Researcher: The target is a YwqK family antitoxin from Sphingobacteriaceae, possibly a single domain of it. The binder is a 69-residue minibinder.

Target sequence: MRTLYLSFILLCVCAKANAQSYYKELTTDRVTINKPDEIITAYTKPAKGEVTAEPEREYVWYSAGRIHNTQGGYSGKLLNGGYSSQYPGKNLKEQGEYSNGLKNGEWRSWYQNGKLKEISIWCNGVKHGRFSEFDENGNLLKSGSYRNGLLHGDVASFNGKDSSTVAYYKNGKPAVKKKLNISAKKMVPGFLKKKQKAKKEGEPDNKN

Starting binder: MSKELKKAIKRMKEIAEEHNGKFTLEESGGEDIFTIYKNNEKYVFVFSDDDDEEYLKDVEREVKEIVKE

Structure prediction before any mutation:
């Protein structure tokens, strides 16, 4: 319940920026960058920005055919809107959204074999919310939460042989939890839990 | 710039010009950057001297498809 409440609040805050991006015909351009090892599709906003950079944030911006990532500033067009990249052979590599040069909302990345690598939630360019990490075989390795870019709350690690551990984090550091035992099984993402239908592992989800 | 890359860029320029396409070519950081502008979109192609011929041919095909749309 609290996890859904916090995710809902964070999602609502991040979704507010999307209403302004519907004026995209006046403020955004689509860029496709083709390289031998990657194809990137991104949206940018005009370089003359109303965005004042925050010193501790890493901004992502476009200039002269390249995507740049710099802390505390930018000197080209900020990424704003959808972002995706592909491996050679057109399997997805990474997908998500930028808001004023900062990652925002749900982000997914994949291995070149098409299996999911990571899913995480971002707000204002830092991880803030649930995350899950996977190995190249599609097995869940880790699940937990970030707050303001730091591990926070229960974090489960999985060994793949019924061996799992749960550690509690506060401000990115291991901490002692007062009195709650949390099973790692409760930390498996819902889309991985078996339902009435067979689980799909290793297949890329180009739609999601 | 290698001979193969020069030839590929020349062919891409010719294809774009044949279809009244707008493009730029820039050199930055040891790479050559060919950009096609169409509507509100930019199609960027990044090259280096060690790109293989298959990549160059694939890009030439992509450029032709873009400017014909």
């Amino acid at each position: 319940m609290r996890t859904l409440y916090l995710s809902f609040i964070l999602l609502c805050v991040c979704a507010k920026a999307n209403a302004q991006s519907y004026y995209k015909e006046l403020t955004t351009d689509r860029v496709t960058i083709n390289k031998p090892d990657e194809i990137i599709t991104a949206y940018t906003k005009p370089a003359k920005g109303e965005v004042t950079a925050e010193p501790e944030r890493e901004y992502v911006w476009y200039s002269a055919g390249r995507i740049h990532n710099t802390q505390g500033g930018y000197s080209g067009k900020l990424l704003n809107g959808g972002y995706s990249s592909q491996y050679p052979g057109k399997n997805l590599k990474e997908q998500g959204e930028y808001s004023n040069g900062l990652k925002n909302g749900e982000w997914r990345s994949w291995y070149q074999n098409g299996k999911l690598k990571e899913i995480s939630i971002w707000c204002n360019g830092v991880k803030h919310g649930r995350f899950s990490e996977f190995d190249e075989n599609g097995n869940l390795l880790k699940s937990g939460s970030y707050r303001n870019g730091l591990l926070h709350g229960d974090v489960a690690s999985f060994n793949g042989k019924d061996s799992s551990t749960v550690a509690y984090y506060k401000n990115g550091k291991p901490a002692v939890k007062k009195k709650l035992n949390i099973s790692a099984k409760k930390m498996v993402p819902g889309f991985l839990k078996k339902k009435q239908k067979a689980k799909k592992e290793g297949e890329p989800d180009n739609k999601n | 710039m290698s001979k193969e890359l020069k030839k590929a860029i020349k062919r891409m320029k010719e294809i774009a010009e044949e279809h009244n396409g707008k493009f730029t070519l820039e050199e930055s950081g040891g790479e050559d950057i060919f950009t096609i502008y169409k509507n509100n979109e930019k199609y960027v192609f990044v090259f280096s001297d060690d790109d293989d011929e298959e990549y160059l041919k694939d890009v030439e095909r992509e450029v032709k498809e873009i400017v014909k749309e």

Where do they meet?

Modeller: Mainly along the target's strand from D29 to K35, with P36, Y62, G65 and R66 nearby. The binder's third strand pairs with it through backbone hydrogen bonds from K42, V44 and V46. All structures and outcomes here are computed, and none has been tested experimentally.

Researcher: Does K42R in the binder improve recognition of the target?

Modeller: No, predicted recognition is unaffected, so K42 stays. Arginine loses lysine's salt bridge to target D29 but keeps the backbone bonds to R30 and T32 and the packing against V31 and Y62. Either residue puts a positive charge near target K77.

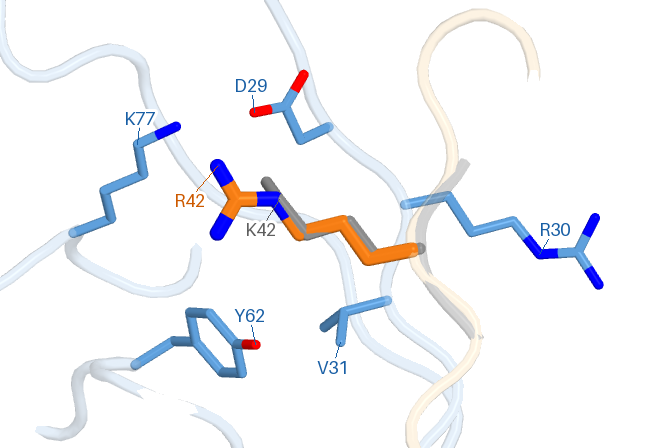
K42R near target D29, V31 and Y62, with the old side chain gray, the new one orange and target residues blue. These views use one predicted model apiece and draw its polar contacts as dashes; the text goes by what most predictions agree on, which may be fewer bonds.

Researcher: Does N40R improve or worsen binding?

Modeller: It improves predicted binding and joins the parent sequence, the best design so far. In a binder loop, N40 only grazes target D29 and R30. R40 forms a backbone hydrogen bond with R30, which may extend the strand pairing.

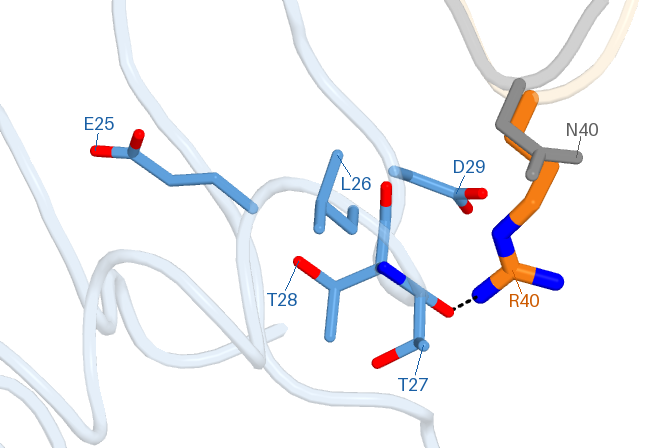
N40R beside target residues E25 to D29.

Researcher: For S28V, which way does binding move?

Modeller: Downward, in the prediction, so serine stays. On the binder's first strand, S28 hydrogen-bonds to target R66 through both backbone and side chain. Valine keeps the backbone bond but replaces the hydroxyl's bond with packing, probably a poorer match for a charged partner.

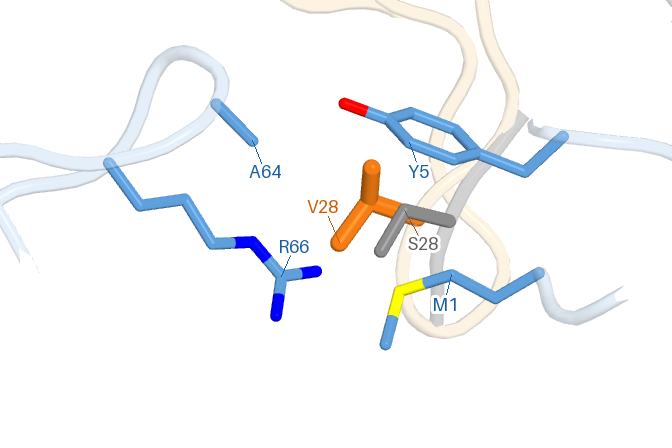
S28V near target A64 and R66, with the old binder overlaid on the new pose.

Researcher: Is the I33T variant a gain, a loss or neutral?

Modeller: A large predicted loss. On the binder's second strand, I33 only brushes target A64, G65 and R66, and threonine makes no lasting contact. That hardly explains the size of the drop; isoleucine's hydrophobic bulk may support the binder's own sheet. It stays.

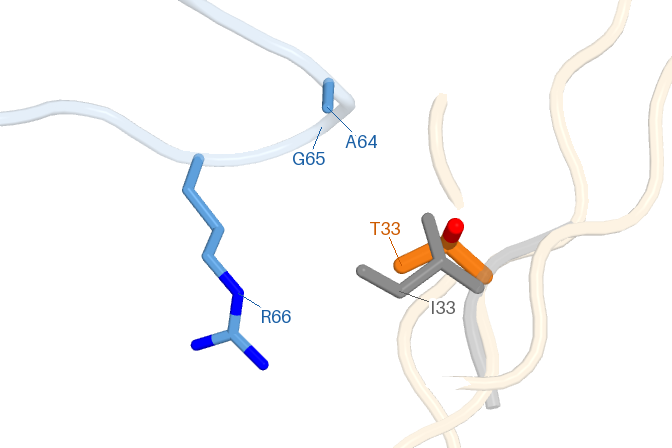
I33T near target A64, G65 and R66.

Researcher: Does the V46D variant bind more tightly or more loosely than the parent sequence?

Modeller: Far more loosely, by prediction, so it is dropped. Binder V46 pairs with the backbone of target N34 and rests against K35. With aspartate, no reliable binding arrangement emerges. Despite the nearby lysine, a charged residue that favors strands poorly seems unsuitable here.

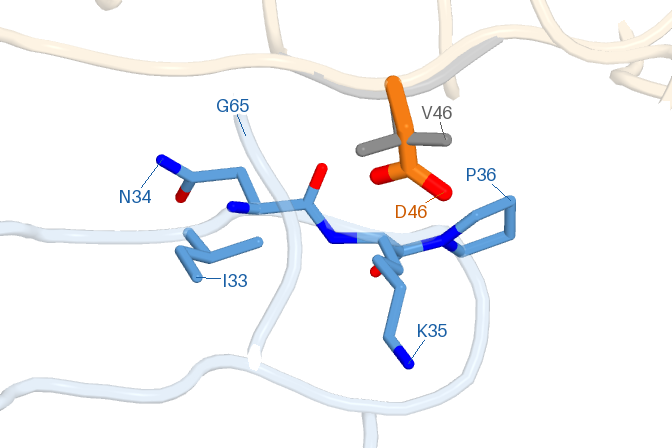
V46D overlaid on the parent pose near target I33, N34 and K35.

Researcher: Is the binder worse after V44K?

Modeller: Yes, it is predicted to bind far worse, with no dependable placement. Binder V44 sits at the center of the pairing, bonding to target T32 and N34 while packing against I33 and G65. That space probably cannot accommodate a long, charged side chain. Valine stays.

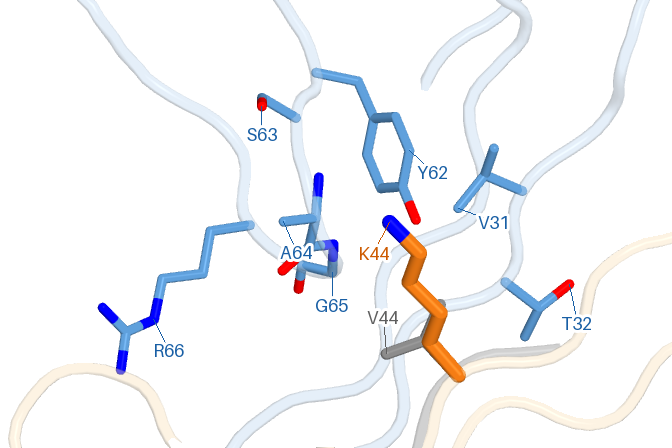
V44K overlaid on the parent pose near target T32, Y62 and G65.

Researcher: Do G29L, E31Q, K42F and Y55E together improve recognition?

Modeller: No, predicted recognition worsens sharply, and the set is discarded. In the parent sequence, G29 skims target R66, E31 forms a salt bridge with it, K42 lies against V31 and Y62, and helical Y55 covers K35 and P36. The variant has no trustworthy pose. Losing E31's charge or Y55's ring could matter, but no change is isolated.

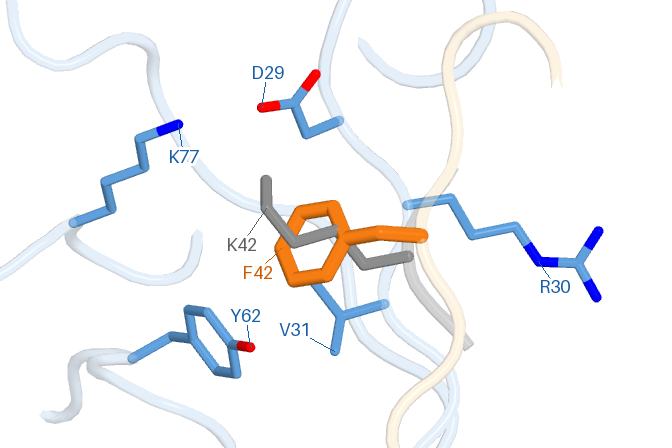
K42F overlaid on the parent pose near target V31, Y62 and K77.

Researcher: Does E41D help or hurt binding?

Modeller: It helps in the model and is carried forward. Both acids, on the binder's third strand, pack against target R30 and form a salt bridge with it. With aspartate, binder Y43 also gains a hydrogen bond to R30, so the shorter side chain may position that arginine better.

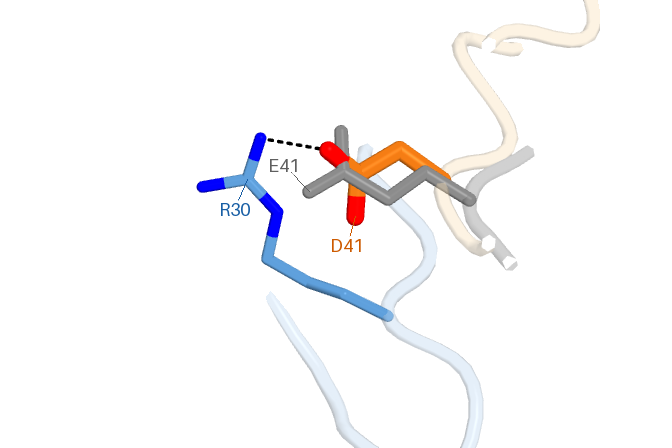
E41D beside target R30.

Researcher: For K42R on this parent sequence, which way does binding move?

Modeller: Neither way, as predicted, and lysine stays. Here arginine keeps the salt bridge to target D29 and the backbone pairing, but loses contact with Y62.

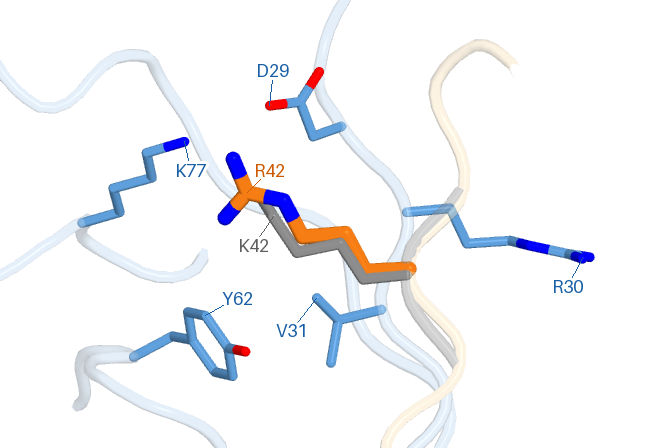
K42R near target D29, Y62 and K77.

Researcher: Are G29A, E31M, D41E and Y55V together a gain, a loss or neutral?

Modeller: A large predicted loss, so none is kept. They remove the acid facing target R66, undo the favorable shortening beside R30 and take away the ring over K35 and P36. The complex becomes too uncertain to show new contacts, and the blame cannot be divided.

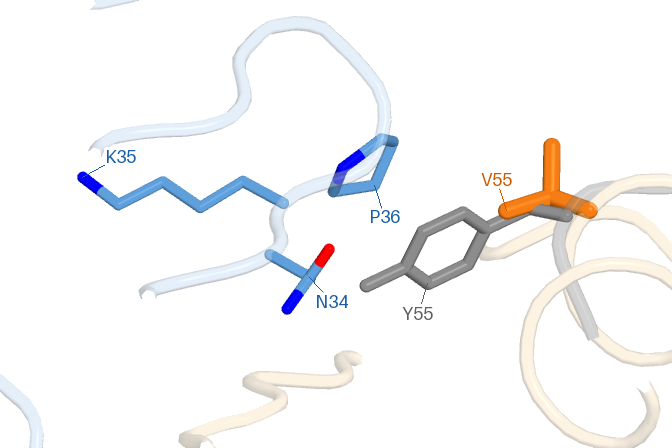
Y55V overlaid on the parent pose near target N34, K35 and P36.

Researcher: With G29E, D41S, V46A and Y55F, is binding tighter or looser?

Modeller: Much looser, by prediction, and these are dropped too. Serine cannot form a salt bridge with target R30, alanine offers K35 less surface, and phenylalanine lacks the hydroxyl for bonding to the N34 backbone. Any could contribute, as could replacing the loop's flexible glycine, but no convincing pose emerges.

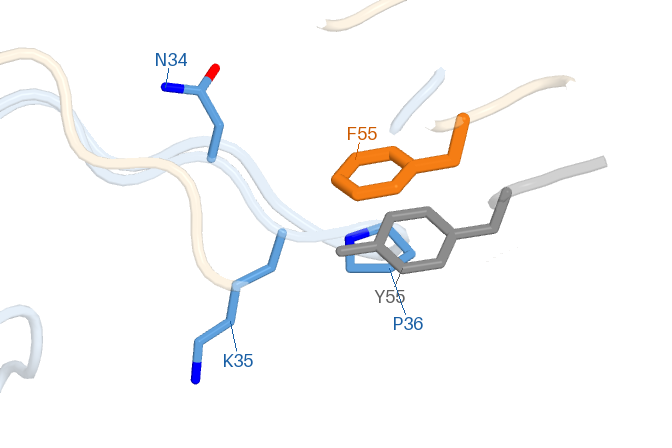
Y55F near target N34, K35 and P36.

Researcher: Is the binder worse after E31K, I33Y, Y43R and V44T?

Modeller: Yes, far worse in the prediction, so the parent sequence stands. E31K and Y43R put positive charges where the binder meets target R66 and R30, V44T makes a central packing position polar, and I33Y adds bulk. Repulsion is plausible, but the variant's placement is unreliable and the changes cannot be separated.

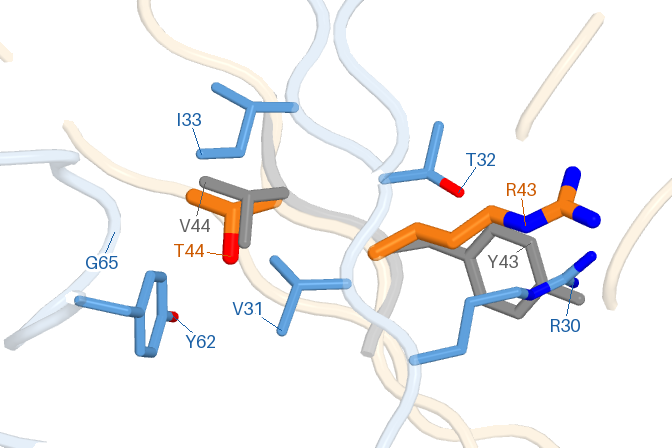
V44T and Y43R overlaid on the parent pose near target R30, T32 and I33.

Researcher: Do K42N, Y43H, F45W and D51F improve recognition?

Modeller: No, predicted recognition falls steeply, and the set is rejected. Binder K42, Y43 and F45 line the pairing strand, contacting target D29 to N34, while loop residue D51 skims P36. Changing them together may disturb that strand, though without a credible pose the cause is unresolved.

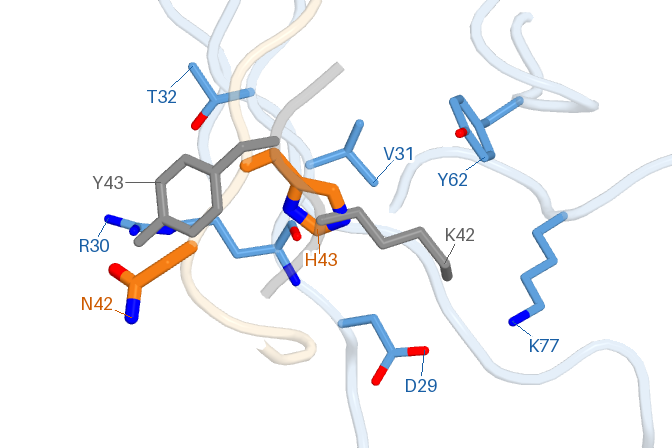
K42N and Y43H overlaid on the parent pose near target D29, R30 and T32.

Researcher: Do Y43H, V46I, F47L and V67A improve or worsen binding?

Modeller: They improve predicted binding, and all are carried forward. Binder I46 keeps the backbone pairing with target N34 and packs against I33 as well as K35. H43 gives up tyrosine's bond to R30 and only grazes T32, while positions 47 and 67 have no stable target contact before or after. Binder K42 also loses contact with target Y62, and Y55 loses its bond to N34. Isoleucine's extra packing is a plausible benefit, but it is not tested alone.

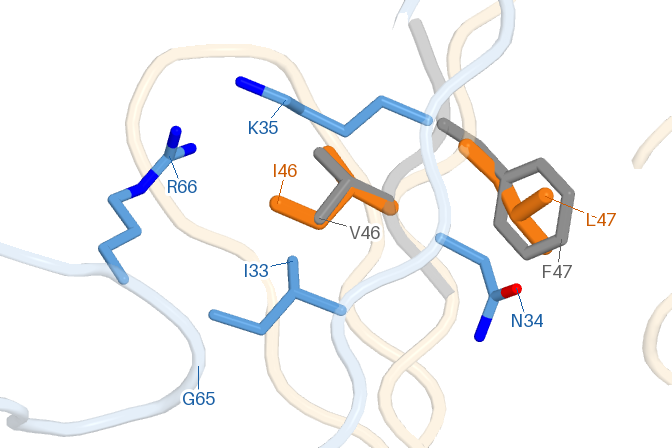
V46I and F47L near target I33, N34 and K35.

Researcher: For K42R in this background, which way does binding move?

Modeller: There is no predicted shift, so lysine remains. Arginine restores packing against target Y62 and keeps the backbone bonds, still close to K77. The shared strand pairing probably matters more than these side-chain differences.

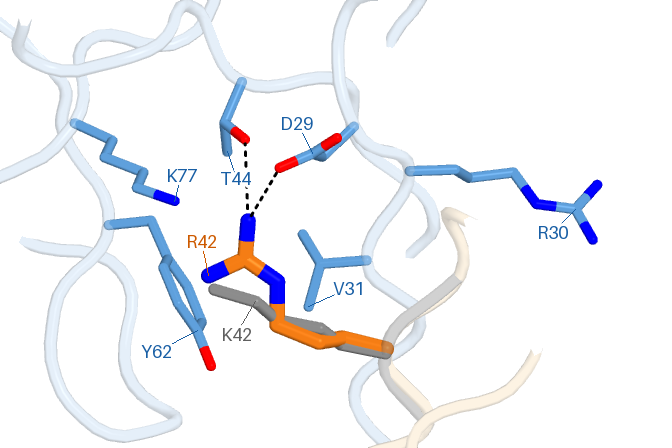
K42R near target V31, Y62 and K77.

Researcher: Which design is best overall?

Modeller: The one carrying N40R, E41D, Y43H, V46I, F47L and V67A. It is predicted to bind far better than the starting binder, with a confidently modelled interface.

Final sequence: MSKELKKAIKRMKEIAEEHNGKFTLEESGGEDIFTIYKNRDKHVFILSDDDDEEYLKDVEREVKEIAKE

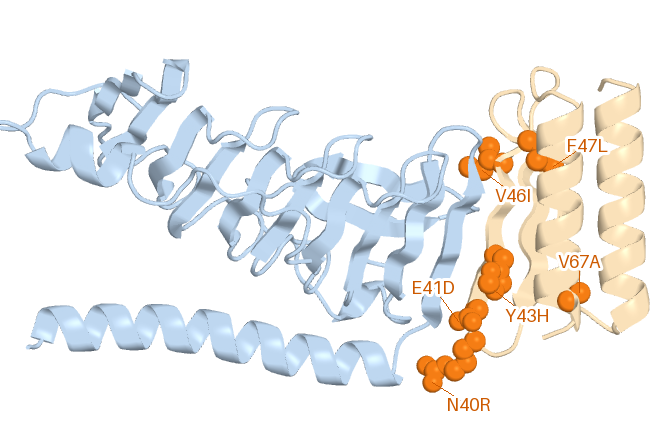
The final complex, with the target pale blue, the binder pale orange and side chains that differ from the start as orange spheres.

Researcher: What does this target want from a binder?

Modeller: The predictions favor a strand paired with target R30, T32 and N34 through binder positions 42, 44 and 46. Position 42 accepts lysine or arginine, while 44 and 46 suit branched hydrophobic side chains. At 40 they favor arginine, which in the final design forms a salt bridge with target D29 and bonds to the T28 backbone. At 41 they favor aspartate, facing target R30.

The best design also keeps binder S28 and E31 against target R66, F45 against N34, and Y55 over K35 and P36, though only S28 is tested alone. The changes to avoid are charges at 44 or 46, losing the hydroxyl at 28, and a smaller, polar residue at binder position 33.